A loop methionine sat at the heart of this site on the CheB-type methylesterase domain of protein-glutamate methylesterase/protein-glutamine glutaminase 3, from Leptospira interrogans serogroup Icterohaemorrhagiae serovar Lai. The binder was a 120-residue nanobody. All structures and binding outcomes here were predicted, and none was measured.

Target: IDTTDKLIAIGTSTGGTQALEFILTQLNIHCPGIVIVQHMPEKFTEAFANRLNQVCKIQVKEAKDGDRVQLGSAYIAPGNKHMEIYLSGAQFHIRVLDGPLVNRHRPSVDTLFHSVAKAAGKNAKGIIMTGMGNDGANGLLKMKQSGAHTIAQDEASCVVFGMPKEAILKGAVNTILPLSKIVGEVQYF

Starting binder: QVQLVESGGGMVQPGGSLRLSCAASGFTSIEYEMSWVRRAPGKGPEWVSTIKWSTDSISYADSVKGRFTISRDNAKNTLYLQMNSLKPEDTALYYCATDEYDGFYSTRHWGQGTQVTVSS

Predicted starting complex, target first:
Amino acid sequence: IDTTDKLIAIGTSTGGTQALEFILTQLNIHCPGIVIVQHMPEKFTEAFANRLNQVCKIQVKEAKDGDRVQLGSAYIAPGNKHMEIYLSGAQFHIRVLDGPLVNRHRPSVDTLFHSVAKAAGKNAKGIIMTGMGNDGANGLLKMKQSGAHTIAQDEASCVVFGMPKEAILKGAVNTILPLSKIVGEVQYF
Amino acid sequence: QVQLVESGGGMVQPGGSLRLSCAASGFTSIEYEMSWVRRAPGKGPEWVSTIKWSTDSISYADSVKGRFTISRDNAKNTLYLQMNSLKPEDTALYYCATDEYDGFYSTRHWGQGTQVTVSS
């Protein structure tokens, strides 16, 4: 069964907490549902989500298993767990699960992006932003191959040009944008 | 307080080798990752390699795989980058780097960097 729901999936690491705040504080409640992996230790993801919720117009929370992905809301993967997206009926839902490290990370951006490719196809955008390492490059390629629009943050606006660079080199990226232009891509599907 | 001091840079001809060192101090956690990052003239900081302190998990940017080797010495609290088969495009200021979290945000720590220049 196809869905009319749209989904924004974002992966970040080094410099990502500031980049995410920059984007999310500029959104109004009419944005699509947003699902986020920020590489961050277990003890910090809930506090980070709560801080963002206080300063944003949209709702921001640490994801719980079974959450429905709603318009005007952002869901941050809990530290030391993986987050996946699945389609139930016509609505996207979140699965929070245990598992081994993926690309040295838990949560892993690849785990999120692979699940979004499977669940959403062309009804998703994938965005990979500033960070050390290469997590997310394979999953973003899968999203592109499934018909999603894929975006990488440009070198000039990254704190560290690692994850976006590795995704670009893998051929996973449709569009390269500075951080300031990514805001509009999140606000409007 | 975290302090990172890089050394071992210099001038080399293409095909040459250098070994960079990073002396690290002031860490309160053993679970962090250490990375090498470089800044070439006119470009932003670019990721080179990462080692996870607790598991010896290692990764490299595609542009340096097979040429660079990251390692560490726990007794000296020192990170290394062995750079072989150097190319002119490896010319950059090299930093070792890590993140520190305050519950809301990450703060990046890196030192002053060490210059590597590869030219004929």
């Amino acid at each position: 069964i196809d869905t009319t729901d749209k989904l924004i999936a974002i992966g970040t690491s080094t410099g990502g907490t500031q980049a995410l705040e920059f984007i999310l504080t500029q959104l109004n409640i009419h944005c699509p549902g947003i699902v986020i992996v920020q590489h961050m230790p277990e003890k910090f993801t809930e506090a980070f989500a709560n801080r963002l919720n206080q300063v944003c117009k949209i709702q921001v929370k640490e994801a719980k298993d079974g959450d429905r992905v709603q318009l005007g809301s952002a869901y941050i993967a809990p530290g030391n767990k993986h987050m996946e997206i699945y389609l139930s009926g016509a609505q996207f839902h979140i699965r929070v699960l245990d598992g081994p490290l993926v690309n040295r990370h838990r949560p892993s951006v690849d785990t999120l992006f692979h699940s979004v490719a499977k669940a959403a196809g062309k009804n998703a955008k994938g965005i990979i932003m500033t960070g050390m390492g290469n997590d997310g490059a394979n999953g973003l390629l899968k999203m592109k191959q499934s018909g999603a629009h894929t975006i990488a943050q440009d070198e000039a606006s990254c704190v560290v040009f690692g994850m976006p660079k590795e995704a670009i080199l893998k051929g996973a990226v449709n569009t390269i944008l500075p951080l300031s232009k990514i805001v509009g891509e999140v606000q409007y599907f | 307080q975290v302090q990172l001091v890089e050394s071992g840079g210099g001038m080399v001809q293409p095909g040459g080798s250098l070994r960079l060192s990073c002396a690290a101090s002031g860490f309160t956690s053993i679970e962090y990752e250490m990375s090498w990052v470089r800044r070439a003239p006119g470009k932003g900081p670019e990721w080179v390699s990462t080692i996870k302190w607790s598991t010896d998990s290692i990764s490299y940017a595609d542009s340096v795989k097979g040429r660079f080797t990251i390692s560490r010495d726990n007794a000296k609290n020192t990170l290394y980058l062995q750079m072989n088969s150097l190319k002119p495009e490896d010319t950059a200021l090299y930093y070792c780097a890590t993140d520190e979290y305050d519950g809301f945000y990450s703060t990046r720590h890196w030192g002053q960097g060490t210059q590597v220049t590869v030219s004929s």

Numbering ran sequentially along each chain, following no antibody scheme. The binder's Ser35, Val37 and Trp47 gathered around target Met132, while its Glu33 and Glu46 formed salt bridges with target Arg104 and Lys165, respectively. CDR3 reached from target Thr14 to the helices bearing Glu21 and Arg51. Each step mutated the best design so far, called the parent.

Step 1 was p.Tyr101Phe in CDR3. The tyrosine lay against target Met40, Pro41 and Phe44 and hydrogen-bonded to the His39 backbone. The variant was predicted to engage the target less strongly than the parent did. Phenylalanine kept the packing but lacked the hydrogen bond, which probably mattered in this background.

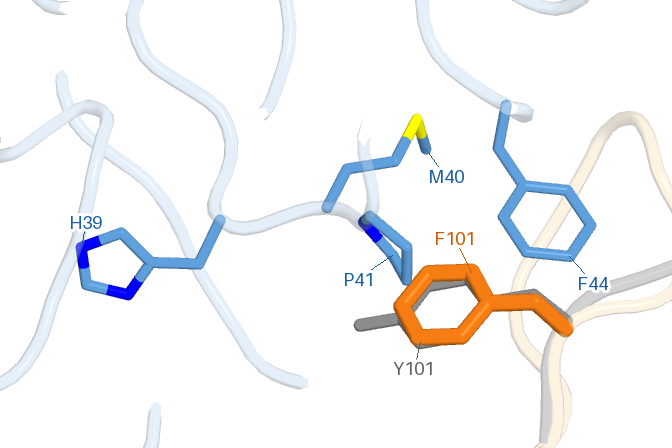
The p.Tyr101Phe mutation, old side chain gray and new orange, with target His39, Met40, Pro41 and Phe44 in blue. In every panel, a dashed line is a polar contact in that particular model; only those that persist from model to model count as bonds in the text.

Step 2 combined p.Tyr32Arg/p.Tyr101Phe/p.Asp102Pro/p.Tyr105Leu. Binder Tyr32 had no stable contact, Tyr101 sat as before, and Asp102 grazed target Phe44. Binder Tyr105 rested on target Thr17 and Glu21, hydrogen-bonding to Glu21 and Arg51. The variant's modelled binding fell far below the parent's. It could not be placed reliably on the target, and no single mutation could be blamed.

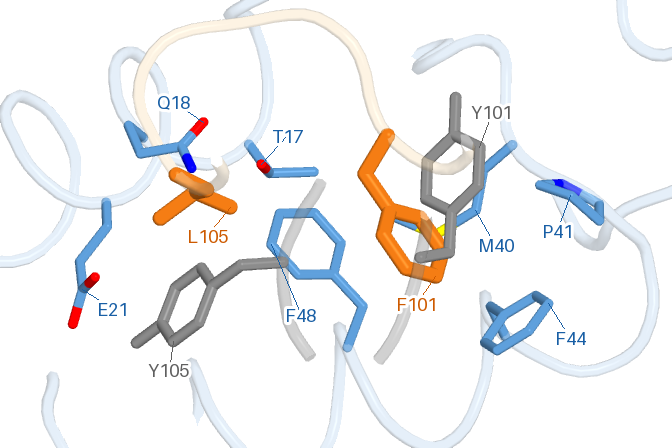
The p.Tyr105Leu/p.Tyr101Phe mutations, overlaid on the parent's pose, near target Thr17, Glu21, Met40 and Phe44.

Step 3 looked at p.Phe104Val, at a CDR3 ring that leaned on target Ala47 and Arg51. Predicted call: reduced binding. Valine touched target Phe48 and Arg51. Elsewhere, binder Lys52 gained a hydrogen bond to the target Arg104 backbone, and binder Trp47 lost its backbone bond with target Phe161, suggesting that the smaller side chain let the nanobody shift.

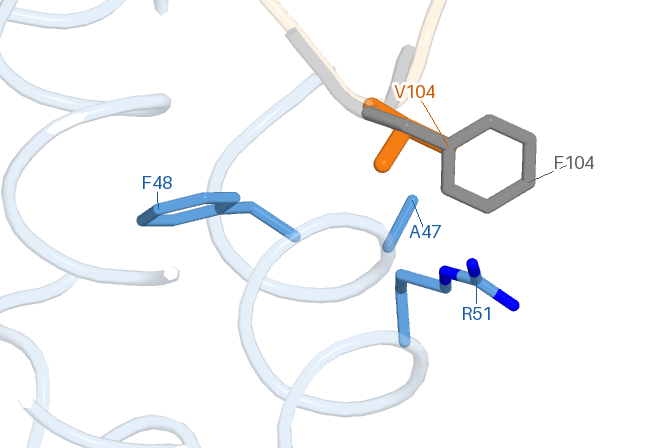
The p.Phe104Val mutation beside target Ala47, Phe48 and Arg51.

Step 4 made p.Lys52Asp/p.Ile58Thr/p.Asp99Glu/p.Phe104Val. In CDR2, Lys52 and Ile58 only brushed target Arg104. In CDR3, Asp99 touched and hydrogen-bonded to target Thr14, and Phe104 met target Ala47 and Arg51. Set against the parent, the variant had superior predicted binding, and all four mutations were carried forward.

Asp52 and Thr58 made no lasting contact, Glu99 packed against target Thr14, and Val104 against target Arg51. Binder Ser106 lost its backbone bond to target Thr17. Replacing a positive charge with a negative one near target Arg104 may have helped, but that change was never isolated.

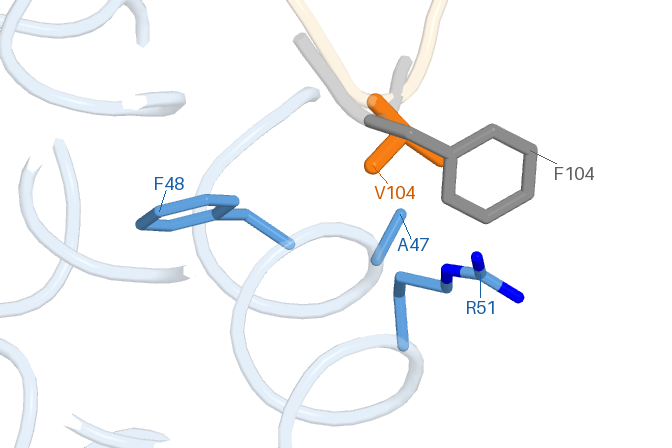
The p.Phe104Val mutation of the combined variant, with target Ala47, Phe48 and Arg51.

Step 5 repeated p.Tyr101Phe on the new parent, whose tyrosine still bonded to the target His39 backbone and covered Met40, Pro41 and Phe44. The variant was predicted to engage the target more strongly than the parent did, and it was kept. Again the packing survived and the hydrogen bond went. These contacts did not explain the reversal from step 1, though the intervening mutations may have changed how the loop sat.

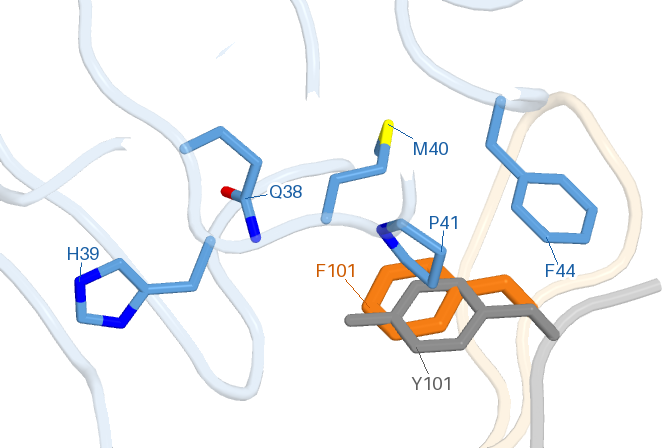
The p.Tyr101Phe mutation among target Gln38, His39, Met40, Pro41 and Phe44.

Step 6 was p.Thr50Glu, at a CDR2 threonine resting against target Arg104. In computed binding, the variant underperformed the parent by a wide margin. Glutamate kept that contact and even added a salt bridge to the arginine. Partly burying another carboxylate, with binder Glu33 already serving that residue, may have cost more than the pairing returned.

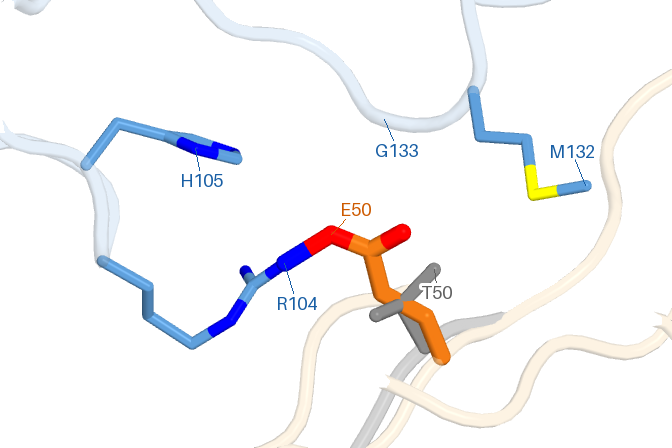
The p.Thr50Glu mutation with target Arg104, His105, Met132 and Gly133.

Step 7 examined p.Ser106Asn in CDR3, where the serine made backbone hydrogen bonds to target Thr17 and Gln18. Predicted call: essentially no change in binding, so the parent stayed. Asparagine only skimmed target Thr14, Thr17 and Gln18, which suggested that those bonds were dispensable.

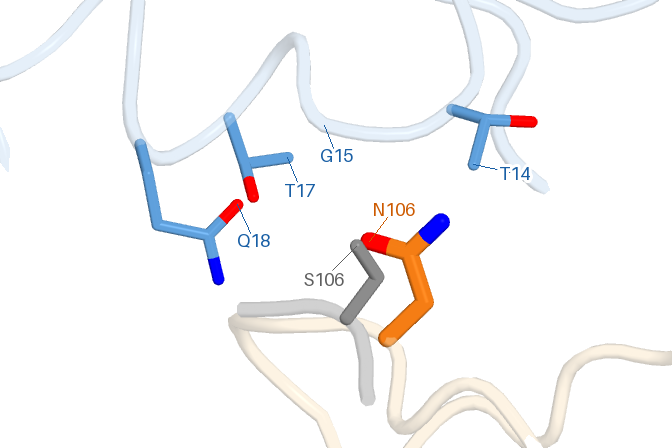
The p.Ser106Asn mutation near target Thr14, Gly15, Thr17 and Gln18.

Step 8 introduced p.Ser35Phe at the CDR1 serine touching target Met132. Compared with the parent, the variant had inferior modelled binding. The ring reached target Met132 and Val160, but its neighbours rearranged. Binder Val37 traded target Met132 for Val160, and binder Thr50 and Ser59 lost their packing and hydrogen bond, respectively, with target Arg104. The bulk probably unsettled the fit more than the new contacts could offset.

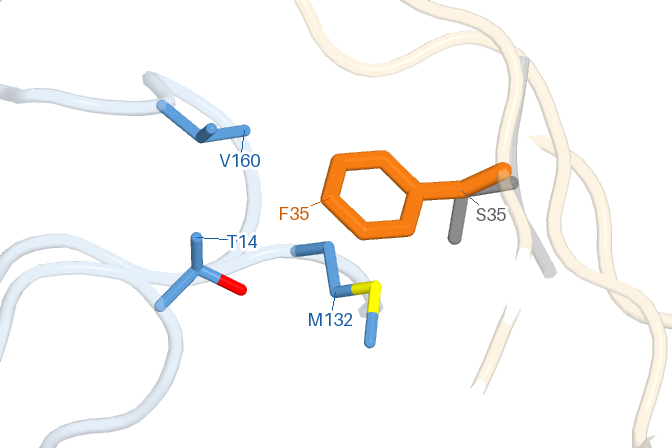
The p.Ser35Phe mutation with target Thr14, Met132 and Val160.

Step 9, p.Ser106Leu, returned to the serine with backbone bonds to target Thr17 and Gln18. The variant was predicted to engage the target far less strongly than the parent did. Leucine made only glancing contact with target Thr17, Gln38 and His39, and binder Phe101 came off target Pro41. Since asparagine had shed the same bonds harmlessly, the likelier problem was a bulky hydrophobic group displacing CDR3.

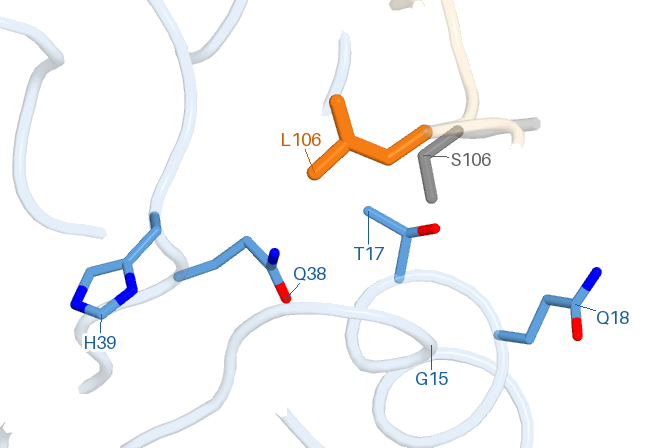
The p.Ser106Leu mutation near target Thr17, Gln18, Gln38 and His39.

Step 10 combined p.Ser59Gly/p.Phe101Met/p.Gly103Asp/p.Tyr105Phe. Binder Ser59 hydrogen-bonded to target Arg104. In CDR3, Phe101 covered target Met40, Pro41 and Phe44, Gly103 grazed target Phe44, Ala47 and Phe48, and Tyr105 touched target Thr17 and bonded to Glu21. The variant's predicted binding greatly underperformed the parent's, and no dependable pose emerged. An aspartate facing a hydrophobic patch was one plausible cause, inseparable from the lost ring and hydroxyls.

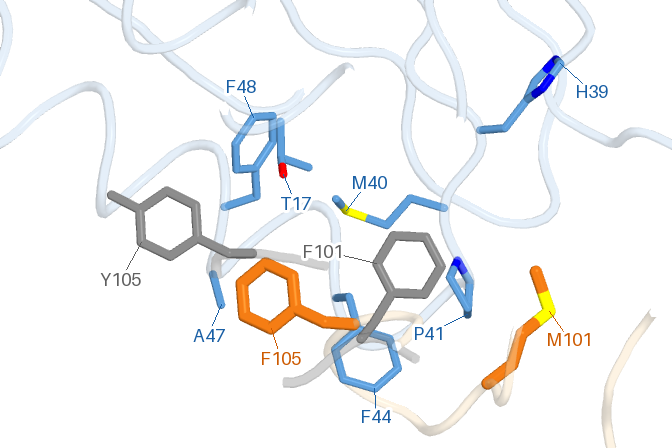
The p.Tyr105Phe/p.Phe101Met mutations, overlaid on the parent's pose, near target Thr17, Met40, Phe44 and Phe48.

Step 11 looked at p.Ser35Ile, again at the serine against target Met132. Predicted call: sharply reduced binding. The placement was too uncertain to yield contacts. Taken with the phenylalanine result, this suggested little spare room beside the methionine, perhaps least for a side chain branching close to the backbone.

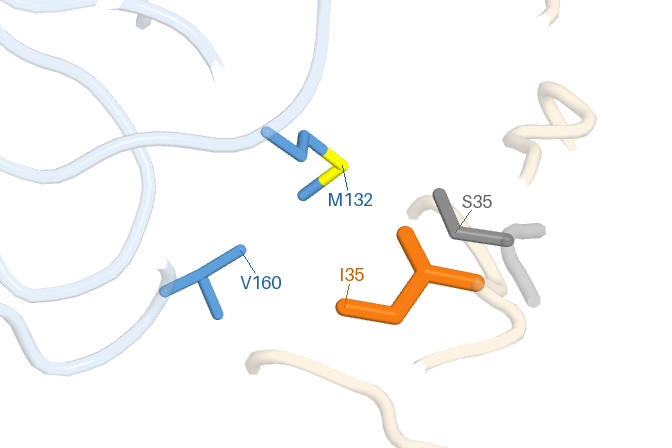
The p.Ser35Ile mutation beside target Met132 and Val160.

Step 12 made p.Thr50Tyr, replacing the threonine that lay against target Arg104. Set against the parent, the variant's computed binding was far inferior, and the nanobody found no convincing position. As with glutamate, a larger side chain may have overfilled a space suited to threonine.

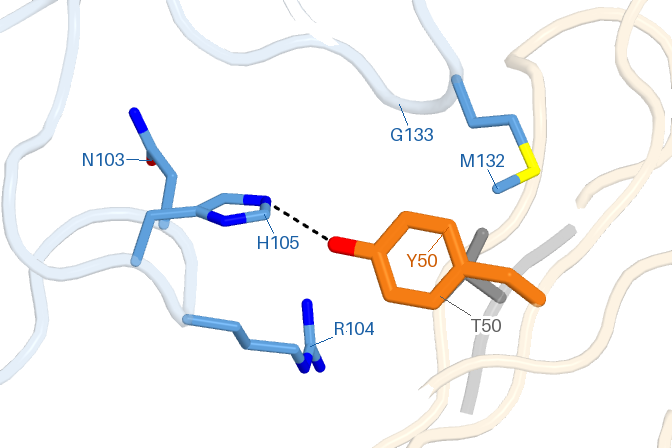
The p.Thr50Tyr mutation with target Asn103, Arg104, His105 and Met132.

Step 13 was p.Arg108Leu, at a CDR3 arginine lying against target Thr14 and Val159. The variant was predicted to engage the target far more strongly than the parent did, and it became the new parent. Leucine retained only the Thr14 contact, and binder Trp110 came away from target Val160, so extra packing did not explain the gain. A neutral side chain probably avoided the cost of stripping water from a charge beside this largely nonpolar surface.

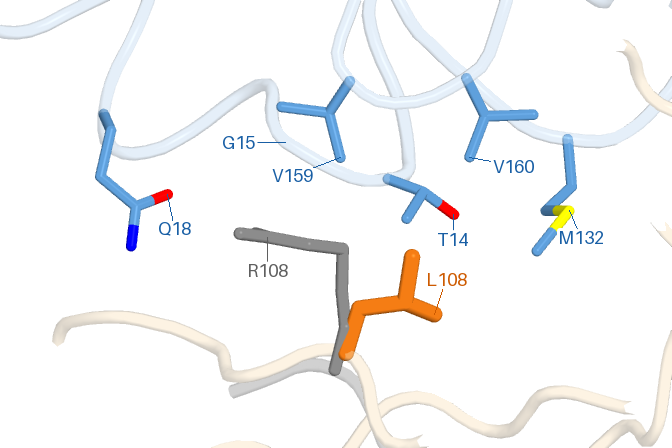
The p.Arg108Leu mutation among target Thr14, Met132, Val159 and Val160.

Step 14 applied p.Phe101Tyr to the ring on target Met40, Pro41 and Phe44. The variant's modelled binding roughly paralleled the parent's, and phenylalanine stayed. Tyrosine kept the packing and restored the bond to the target His39 backbone. The hydroxyl had now appeared helpful, harmful and neutral, so its value seemed to depend on the surrounding sequence.

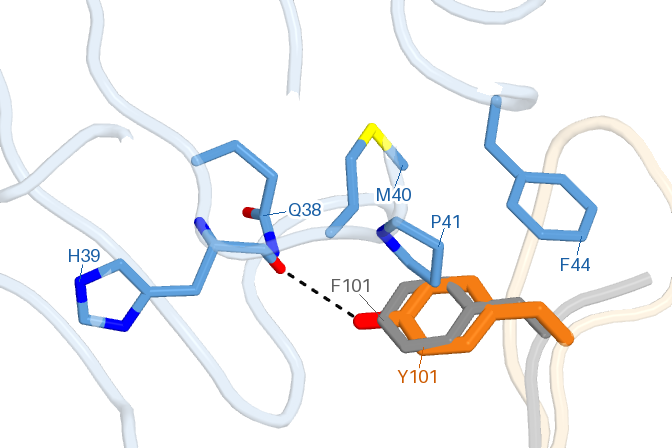
The p.Phe101Tyr mutation with target His39, Met40, Pro41 and Phe44.

Step 15 examined p.Val104Gln, at the valine touching target Arg51. Predicted call: binding about unchanged, and valine was retained. Glutamine also lay against that arginine, while binder Tyr105 lost its packing with target Thr17. The position seemed open enough to accept a polar side chain.

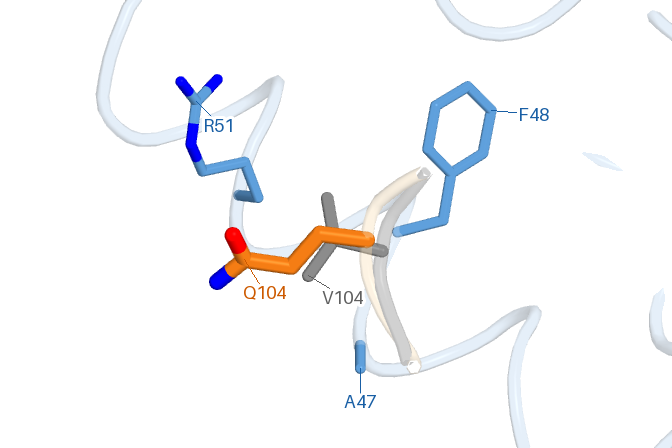
The p.Val104Gln mutation beside target Ala47, Phe48 and Arg51.

Step 16 introduced p.Thr58Asn in CDR2, where threonine just brushed target Arg104. In predicted binding, variant and parent were practically indistinguishable, and the parent stood. Asparagine's contact was equally faint, as might be expected for a polar exchange at the rim.

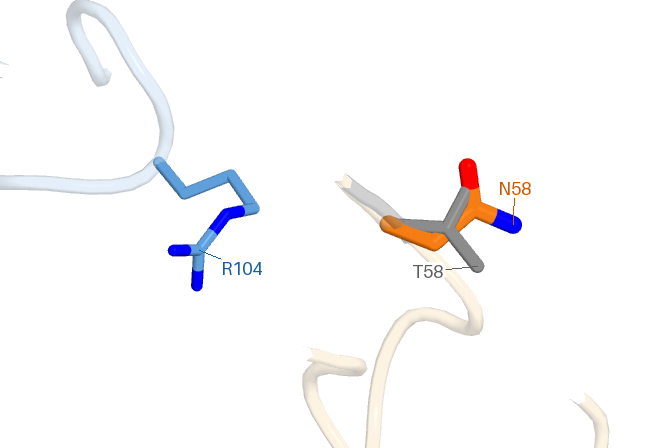
The p.Thr58Asn mutation near target Arg104.

Step 17 combined p.Ser57Leu/p.Val104Pro/p.Tyr105Leu/p.Leu108Val. Binder Ser57, Val104 and Leu108 touched target Arg104, Arg51 and Thr14, respectively, while binder Tyr105 lay on target Thr17 and Glu21 and bonded to Glu21 and Arg51. The variant was predicted to engage the target about as strongly as the parent did, and it was not adopted.

Leu57, Pro104 and Val108 kept their predecessors' partners. Leu105 gave up the tyrosine's hydrogen bonds and packed against target Thr17 and Phe48. Binder Ser106 gained bonds to target Thr17 and binder Trp110 regained target Val160, while binder Glu99 lost a bond to target Thr14. Gains and losses may have cancelled.

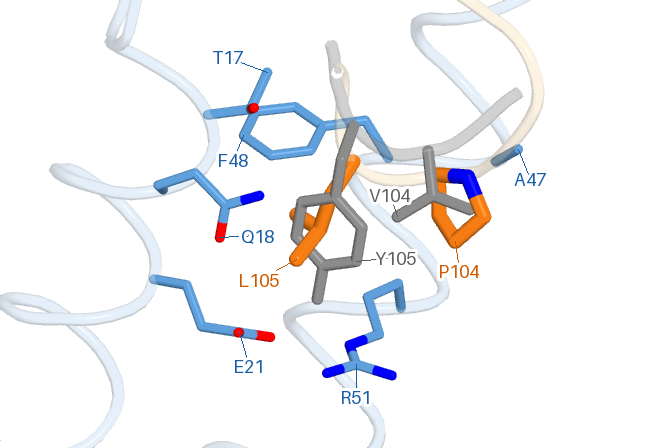
The p.Tyr105Leu/p.Val104Pro mutations with target Thr17, Glu21, Phe48 and Arg51.

Step 18 made p.Ser35Tyr/p.Thr50Gln/p.Thr58Ser/p.Gly103Leu. Binder Ser35 rested on target Met132. The other contacts were light: Thr50 with target Arg104 and Met132, Thr58 with target Arg104, and Gly103 with target Phe44, Ala47 and Phe48. The variant's computed binding underperformed the parent's.

Tyr35 stayed on target Met132, now joined by binder Leu108, and Gln50 hydrogen-bonded to the target Gly133 backbone. Ser58 and Leu103 remained marginal. Crowding at binder positions 35 and 50 would have fitted the earlier steps, though the combination left the cause open.

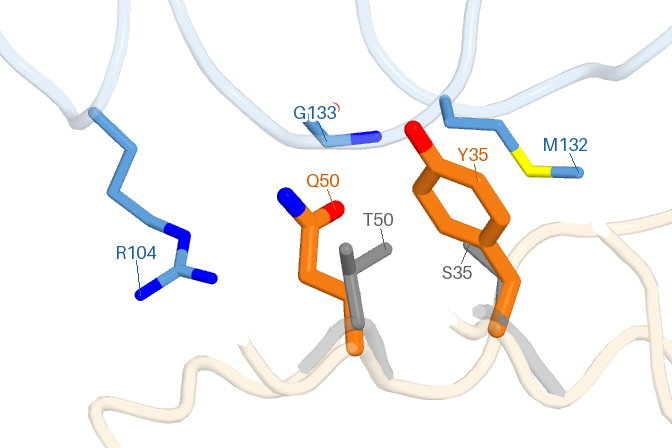
The p.Thr50Gln/p.Ser35Tyr mutations with target Arg104, Met132 and Gly133.

The best design overall came from step 13. It carried p.Lys52Asp/p.Ile58Thr/p.Asp99Glu/p.Tyr101Phe/p.Phe104Val/p.Arg108Leu and was predicted to bind far better than the start, with a confidently modelled interface.

Final binder: QVQLVESGGGMVQPGGSLRLSCAASGFTSIEYEMSWVRRAPGKGPEWVSTIDWSTDSTSYADSVKGRFTISRDNAKNTLYLQMNSLKPEDTALYYCATEEFDGVYSTLHWGQGTQVTVSS

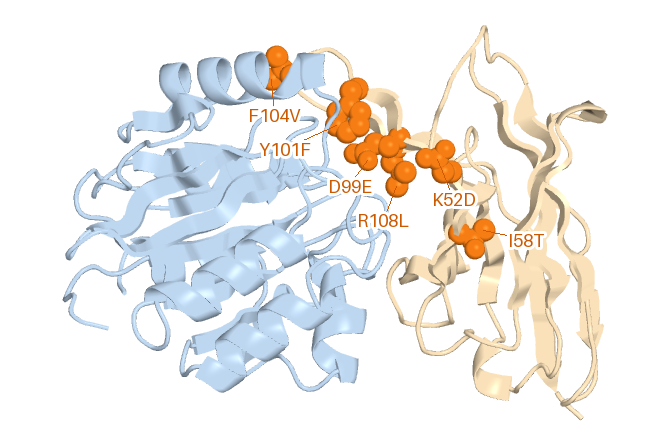
The whole final complex, target pale blue and binder pale orange, with side chains that differ from the start as orange spheres.

The predictions favored a binder that used its framework as well as its loops. Binder Val37 and Trp47 supplied hydrophobic packing around target Met132, binder Pro45 and Trp47 paired backbones with target Phe161, and binder Glu33 and Glu46 met target Arg104 and Lys165. Those binder positions were never mutated, so their importance was inferred from contacts alone. Alongside them, the predictions preferred small, neutral residues, namely serine at binder position 35 and threonine at 50.

In CDR3, they favored an aromatic ring at 101 over target Met40, Pro41 and Phe44, a small polar residue at 106 and, most clearly, an aliphatic leucine over arginine at 108, beside target Thr14. Binder Tyr105 bridged target Glu21 and Arg51, although leucine was tolerated there in one combination. Binder positions 58 and 104 accepted alternatives in the later parent, even though shrinking Phe104 alone had hurt at the start.

The changes to avoid, by these predictions, were bulk at binder positions 35 and 50, leucine at 106, and glutamate at 50 despite its salt bridge. Fit appeared to matter more than added contacts, and a mutation's effect in one parent did not always carry over to the next.